# Designing a minibinder against a restriction-modification specificity subunit

The target was the type I restriction-modification system specificity subunit S from Secundilactobacillus.

Target sequence: MYLFKGHVWEQRKLSELSKIFDSARISNSLWTNKGVPYLRSSDINTESRQDVLNISLELFQKLDKQTGSPKQGDLLIVSGGTPKSVGLTFYKDDNSPIYVQGGAILYAQTSKSSIVDGNFLHFEFLTRRLRKYVHDVMTGISIRHFTVDPVSKTSITFPSITEQQNISGLFDYLDSAIAHHQRELFSRKIMGIKIY

Starting binder sequence: MSEEERRENEKYREQGKRVFRSMLESSEDPELKRMARILLELIDRVDPDEIFTEEFAEELEEAIEEIETLSERTRRAMLLLVRKLRRILRRR

This is the structural model for those sequences.
């Protein structure tokens, strides 16, 4: 129902749109060089994953039964880290298994939501307003926290699920175009280093 | 142009077409549908060896500015990306 201009967007708290999960914390003694990736906050939005920790497939299967794990279509949310990293998100767009460090990365089970798309939510967290909200509510001094309670209370503005997918598809297309042109520009610069 | 580069360019063209067709068929916003229609026509006229043109990016920026039903946050985020793309294209 409109009071002003006709807009179809709703506004609700994230917890009303998707379940939010934490995970188990895994002892250093169980980390491995190969297996299922075990993501920490420092692994989100890095250029390289050369030092990504792993856990054994057997341990992952046990943890998955006990706590669940992020699935294709879910949104990872950095809940513990540096002031710059807290509130960063990662949309899980494939079905490869991963586990995430409890207390450092939460995930929203958007893959099972009929109301909010995880990729759309990823782009909403990039907005200035949501980045400001995260900084306003995060706690701690050197290590900062954006825990389940403030994550749950995040105000999300959204259209229908189909329109969310249209909008996030456009963002994906733009991101792909930017990444491609940056690679092409870099390649041409390398090839032309001695032209002048 | 290498065969790999040519194949990648066509992939981006097809990705764009899929997005714009979905908007045209299913969007609740008549301005998003109008944008999609314009961009579908424009993307078919782009040289196969080009992924994105300045003309295409300019049309996209203008259309995003005119979409009244987008939240201000979403519009600003889209415009930031398009403007970044335009800056990259101007360097070429």
């Amino acid at each position: 129902m409109y009071l002003f201009k006709g807009h179809v967007w709703e506004q609700r708290k994230l917890s009303e749109l998707s379940k939010i999960f934490d995970s188990a914390r895994i002892s250093n003694s169980l980390w491995t060089n190969k297996g299922v990736p075990y993501l920490r906050s420092s692994d989100i939005n890095t250029e390289s994953r050369q030092d990504v920790l792993n856990i054994s497939l057997e341990l992952f299967q046990k943890l998955d039964k006990q706590t669940g794990s992020p699935k294709q279509g879910d949104l990872l949310i950095v809940s513990g880290g540096t002031p710059k990293s807290v509130g960063l998100t990662f949309y899980k767009d494939d079905n490869s298994p991963i586990y995430v460090q409890g207390g450092a990365i939460l995930y929203a089970q958007t893959s099972k939501s009929s109301i909010v798309d995880g990729n759309f939510l990823h782009f909403e967290f990039l907005t200035r307003r949501l980045r400001k909200y995260v900084h306003d509510v995060m706690t701690g001094i050197s290590i900062r926290h954006f825990t389940v309670d403030p994550v749950s209370k995040t105000s999300i503005t959204f259209p229908s699920i189909t329109e969310q997918q249209n909008i996030s598809g456009l963002f994906d297309y733009l991101d792909s175009a930017i990444a491609h042109h940056q690679r092409e520009l870099f390649s041409r610069k390398i090839m032309g280093i001695k032209i002048y | 142009m290498s065969e790999e580069e040519r194949r990648e360019n066509e992939k981006y063209r097809e990705q764009g077409k899929r997005v714009f067709r979905s908007m045209l068929e299913s969007s609740e916003d008549p301005e998003l549908k109008r944008m999609a229609r314009i961009l579908l026509e424009l993307i078919d006229r782009v040289d196969p060896d080009e992924i994105f043109t300045e003309e295409f990016a300019e049309e996209l920026e203008e259309a995003i500015e005119e979409i009244e039903t987008l939240s201000e946050r979403t519009r600003r985020a889209m415009l930031l990306l398009v403007r970044k793309l335009r800056r990259i294209l101007r360097r070429r």

All structures and shifts in binding described here came from computation, not from experiment.

1. The first candidate put G16R and R73Q into the binder and ranked far worse than the starting design, which remained the reference. It could not be placed reliably on the target. Binder G16 had grazed target Y173, while R73 had formed a salt bridge with target E124 and a hydrogen bond with T157. Crowding by the new arginine or loss of those bonds could have been responsible.

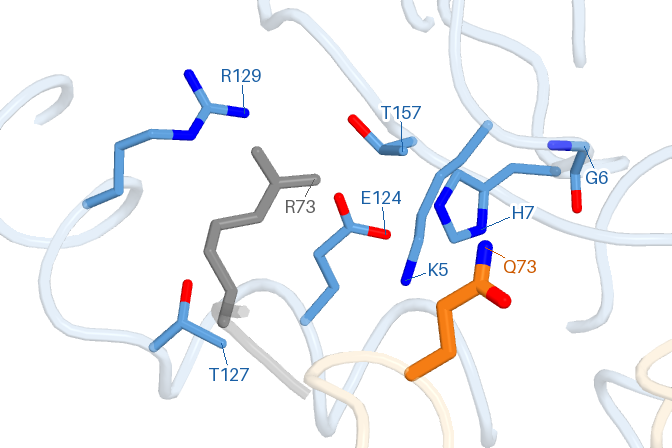
R73Q overlaid on the earlier pose, with the old side chain gray, the new one orange and target residues, including E124, R129 and T157, blue. Each close-up shows one of several predicted models, with close polar atoms joined by dashes; the text goes by what most predictions agree on, which may be fewer bonds.

2. E8A and Q15N, both in helix 1, left the ranking about the same. The shorter side chains drew back from target H180 and Y173, respectively, suggesting that neither original contact was essential. Neither substitution was kept.

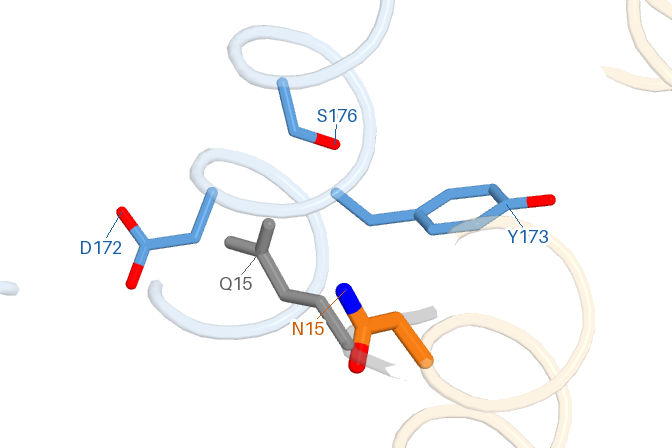
Q15N beside target D172, Y173 and S176.

3. With L81K in helix 4, the candidate ranked far better and became the reference. The leucine had rested against target F171, L174 and I178. Lysine kept the first two, reached F123 and formed a salt bridge with target D175. Its hydrocarbon stem probably suited the nonpolar patch while delivering a positive charge to the neighboring acid.

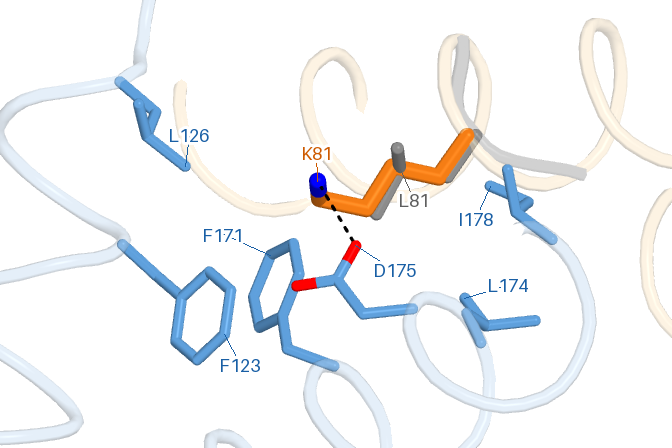
L81K among target F123, F171, L174, D175 and I178.

4. The loop substitutions S27D and S71A ranked far worse and were dropped. Alanine preserved the contact with target W9, but the hydrogen bonds from binder S27 and the E28 backbone to target E163 disappeared. Putting an aspartate near that glutamate was the likelier problem, although the substitutions were not tested separately.

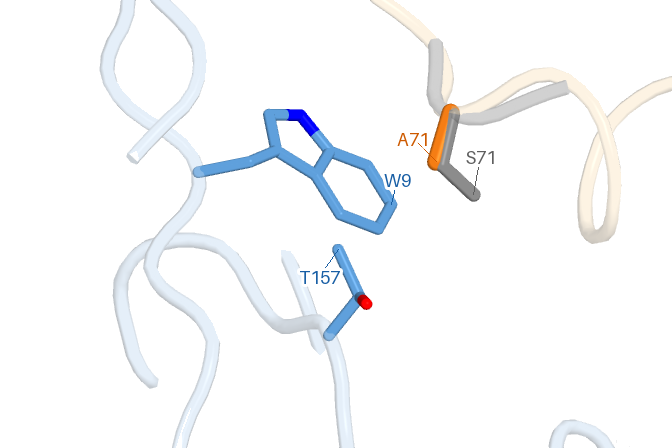
S71A with target W9 and T157.

5. Pairing F52Y with M78Y gave a candidate that ranked worse than the reference. Binder F52 had lain against target Y173, A177 and H181, whereas tyrosine only skimmed Y173 and H181. Binder Y78 kept methionine's contacts with target L170 and F171 and hydrogen-bonded to the I167 backbone. Any benefit from that bond was apparently outweighed, perhaps by looser packing elsewhere.

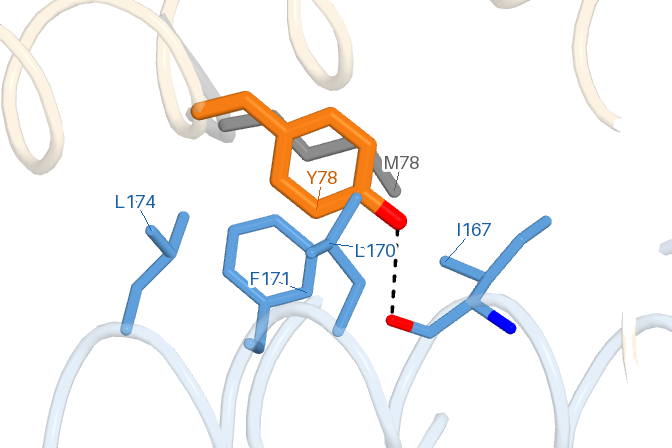
M78Y next to target I167, L170 and F171.

6. S27R on its own ranked far worse and was discarded. The serine had hydrogen-bonded to target E163, and the arginine version yielded no dependable model of the complex. Since candidates with either charge here had fared badly, the site probably needed a small, neutral hydrogen bond donor.

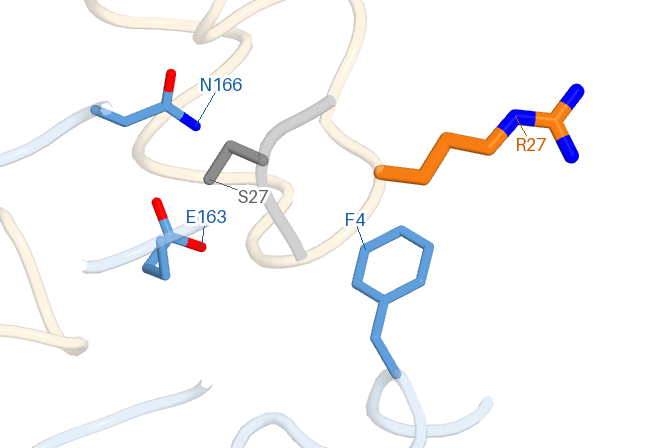
S27R overlaid on the earlier pose, near target F4, E163 and N166.

7. E8V and R73S together ranked better, and both were carried forward. In the reference, binder E8 had paired with target R183; valine merely brushed H180. Serine at 73 still touched target T127, giving up the E124 salt bridge but also removing a positive charge beside target R129. Relief of that repulsion may have helped, though neither substitution could be credited alone.

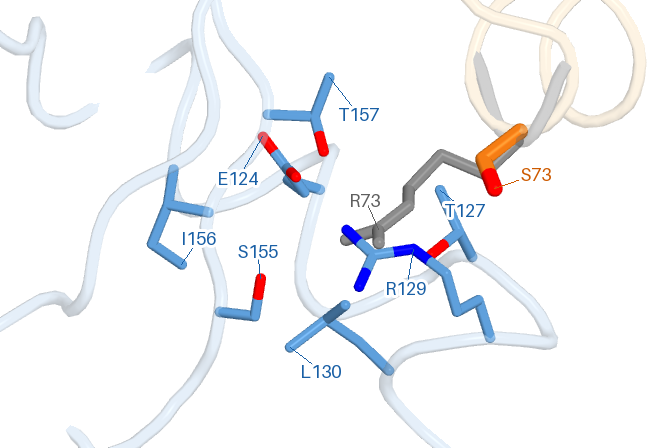
R73S with target E124, T127, R129 and S155.

8. S71P made little difference to the ranking and was not adopted. Proline sat against target W9 as serine had, although binder T69 lost its backbone hydrogen bond to W9 and L70 left target I167. This tolerance pointed further toward S27D as the trouble in candidate 4.

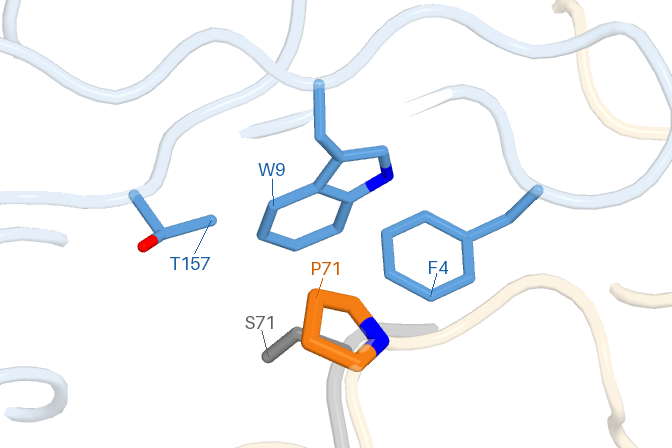
S71P alongside target F4, W9 and T157.

9. The Y12L candidate ranked about level with the reference, which stayed in place. Leucine retained this helix 1 position's contacts with target S176 and H180 and added A177, so an aromatic ring seemed unnecessary.

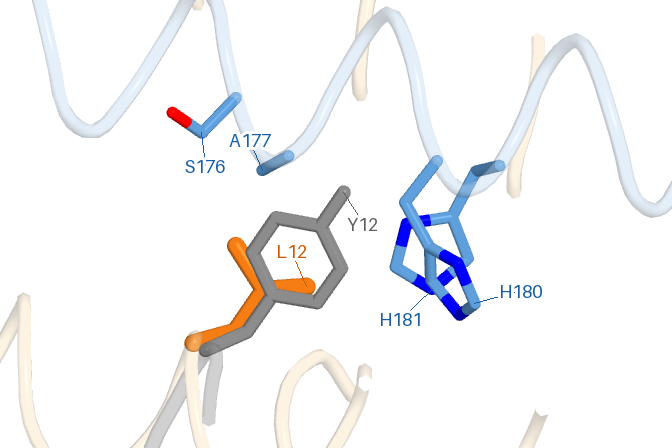
Y12L facing target S176, A177 and H180.

10. P30D, in helix 2, ranked about the same and was left behind. Proline had leaned on target F4, while aspartate found no lasting partner. The F4 contact apparently contributed little to predicted binding.

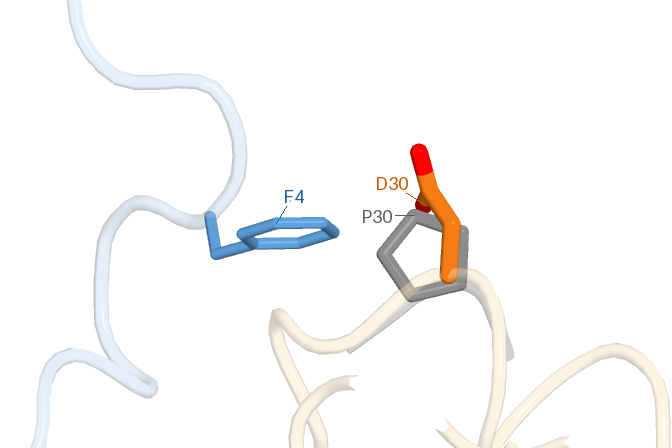
P30D and target F4.

11. At the binder's C terminus, R92K left the ranking essentially unchanged, so arginine stayed. Lysine lost a hydrogen bond to target H181 and a salt bridge with E184, but also escaped the like charge of target R188. These effects may have canceled, or the chain end may simply have mattered little.

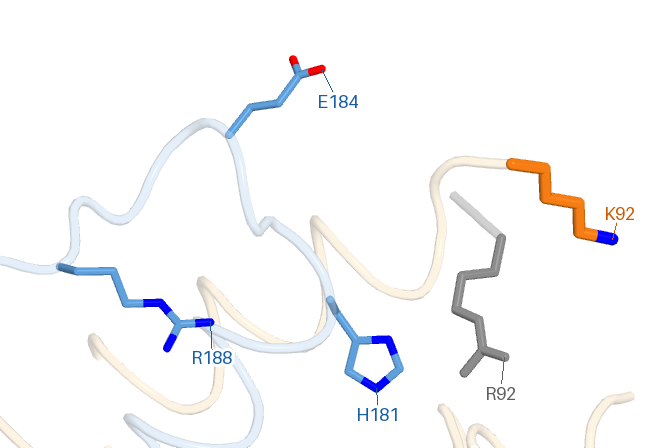
R92K near target H181, E184 and R188.

12. A candidate carrying L32R and V82L ranked worse and was set aside. In helix 2, arginine turned a glancing contact with target E163 into a salt bridge. In helix 4, however, the larger leucine made less contact with target L174 than valine had, and binder K81 lost L174 too. Disturbed packing there plausibly cost more than the new charge pair returned.

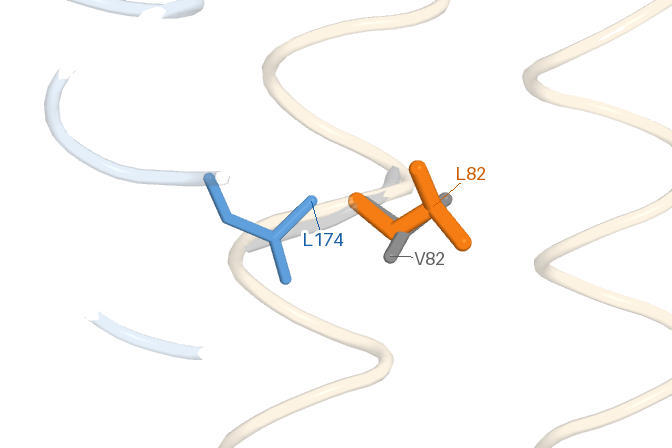
V82L beside target L174.

13. Combining I67V and A77L produced a candidate that ranked better and took over as the reference. Binder position 67 had no persistent target contact before or after. At 77, alanine had reached only target F171, whereas leucine also met F123, L126 and T127. Filling this largely hydrophobic patch was the likelier source of the gain, though an indirect effect of I67V remained possible.

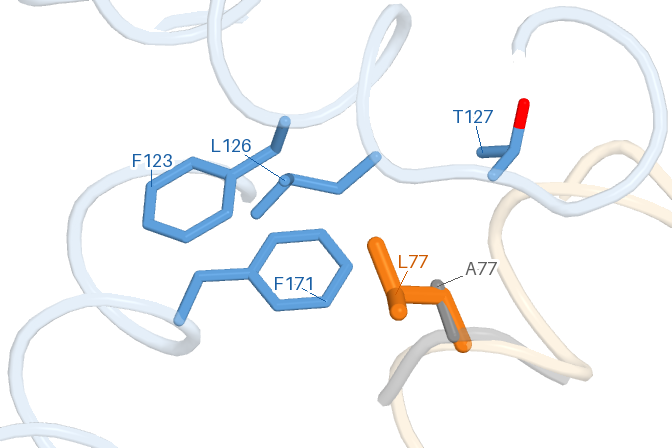
A77L among target F123, L126, T127 and F171.

14. V82A with K84P ranked worse, and neither was retained. Alanine scarcely reached target L174, which valine had covered, and proline lost lysine's contact with target I178. Lacking a backbone amide hydrogen, proline may also have distorted helix 4.

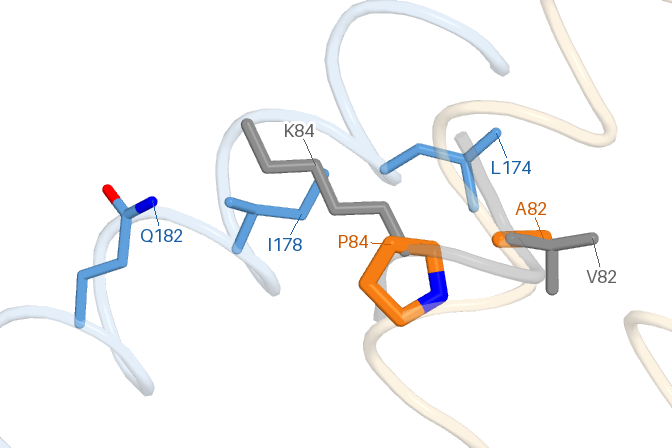
K84P and V82A opposite target L174, I178 and Q182.

15. The ranking hardly moved with F52V and R92Q, so the reference stood. Valine made only light contact where phenylalanine had pressed against target A177 and H181. Glutamine kept the hydrogen bond to target H181 and traded the E184 salt bridge for contact with R188. Tolerance of weaker packing at 52 suggested that M78Y had contributed to the setback in candidate 5.

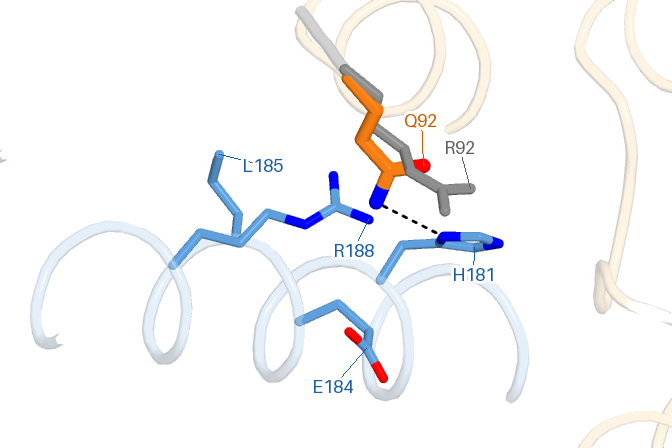
R92Q with target H181, E184 and R188.

16. M78W and I88G, both in helix 4, ranked worse and were rejected. Tryptophan kept methionine's contacts with target L170 and F171 and added I167, but glycine gave up isoleucine's hold on target I178, H181 and Q182. The lost packing, glycine's poor helix propensity or excess bulk at 78 could each have played a part.

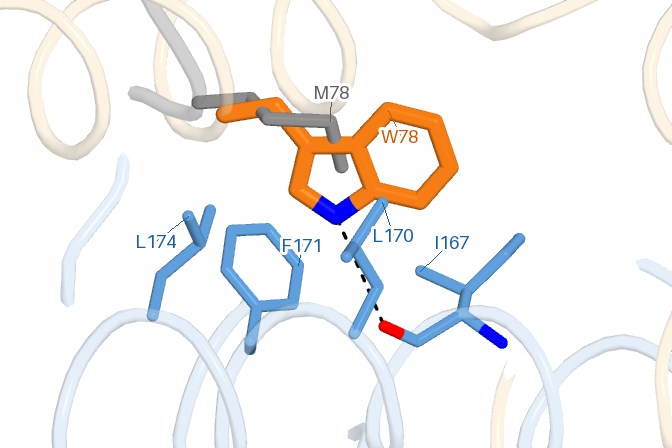
M78W beside target I167, L170, F171 and L174.

17. L70P ranked on a par with the reference and did not replace it. Proline stayed against target W9 but lost I167, which binder L32 now touched instead. That rearrangement may have compensated for the smaller loop residue.

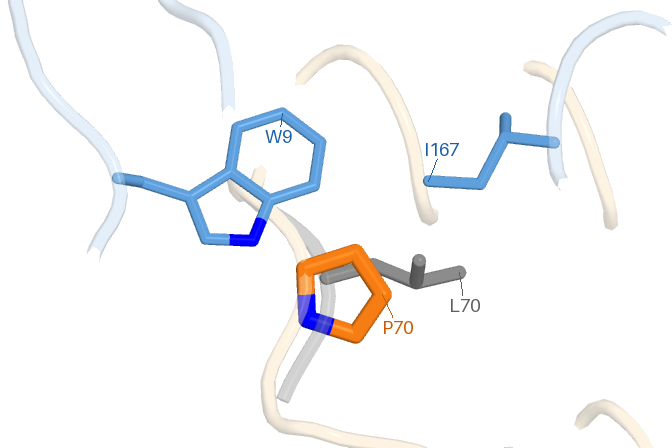
L70P with target W9 and I167.

18. V19L plus R92E ranked about the same and was not carried forward. Leucine added target Y173 to valine's contacts with G169 and L170, while nearby binder Q15 and S22 lost hydrogen bonds to the target. Glutamate still bonded to target H181 but lacked the E184 salt bridge, again suggesting that this bridge was dispensable.

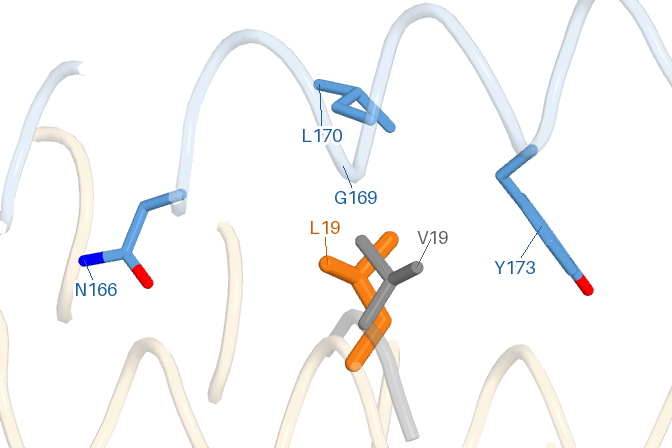
V19L facing target G169, L170 and Y173.

The best design overall was candidate 13, which carried E8V, I67V, R73S, A77L and L81K. It ranked far better than the start, and its interface was predicted with confidence.

Final binder sequence: MSEEERRVNEKYREQGKRVFRSMLESSEDPELKRMARILLELIDRVDPDEIFTEEFAEELEEAIEEVETLSESTRRLMLLKVRKLRRILRRR

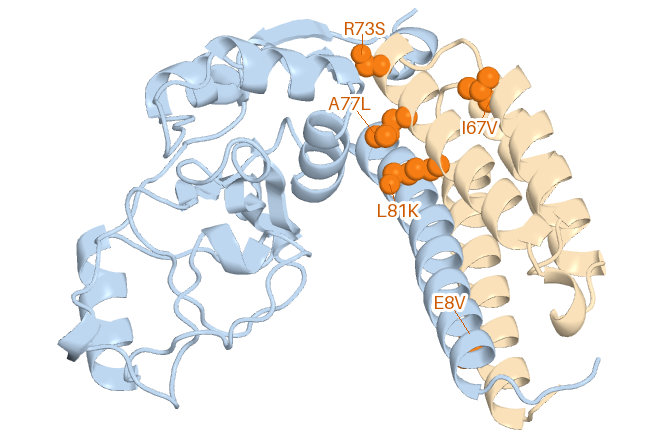
The whole final complex, with the target pale blue, the binder pale orange and side chains that differ from the start as orange spheres.

The predictions favored a binder whose helices 1 and 4 covered the target helix running from around E163 to H181. The clearest preference was for lysine at binder position 81, lying across target F171 and L174 and pairing with D175. Evidence from paired substitutions supported nonpolar side chains around it: leucine at 77 for the target's F123 and L126 patch, methionine at 78, valine at 82 and isoleucine at 88.

In the binder's loops, the predictions strongly favored a small, neutral serine at 27 to hydrogen-bond with target E163 and, less certainly, serine over arginine at 73 near target R129. Binder positions 12, 30, 70, 71 and 92 tolerated the changes tried. The features to avoid were a charge at 27 and, with the caveat that each came with a second substitution, arginine at 16 or 32, aromatic rings at 78, a larger or smaller residue at 82, and proline or glycine within helix 4.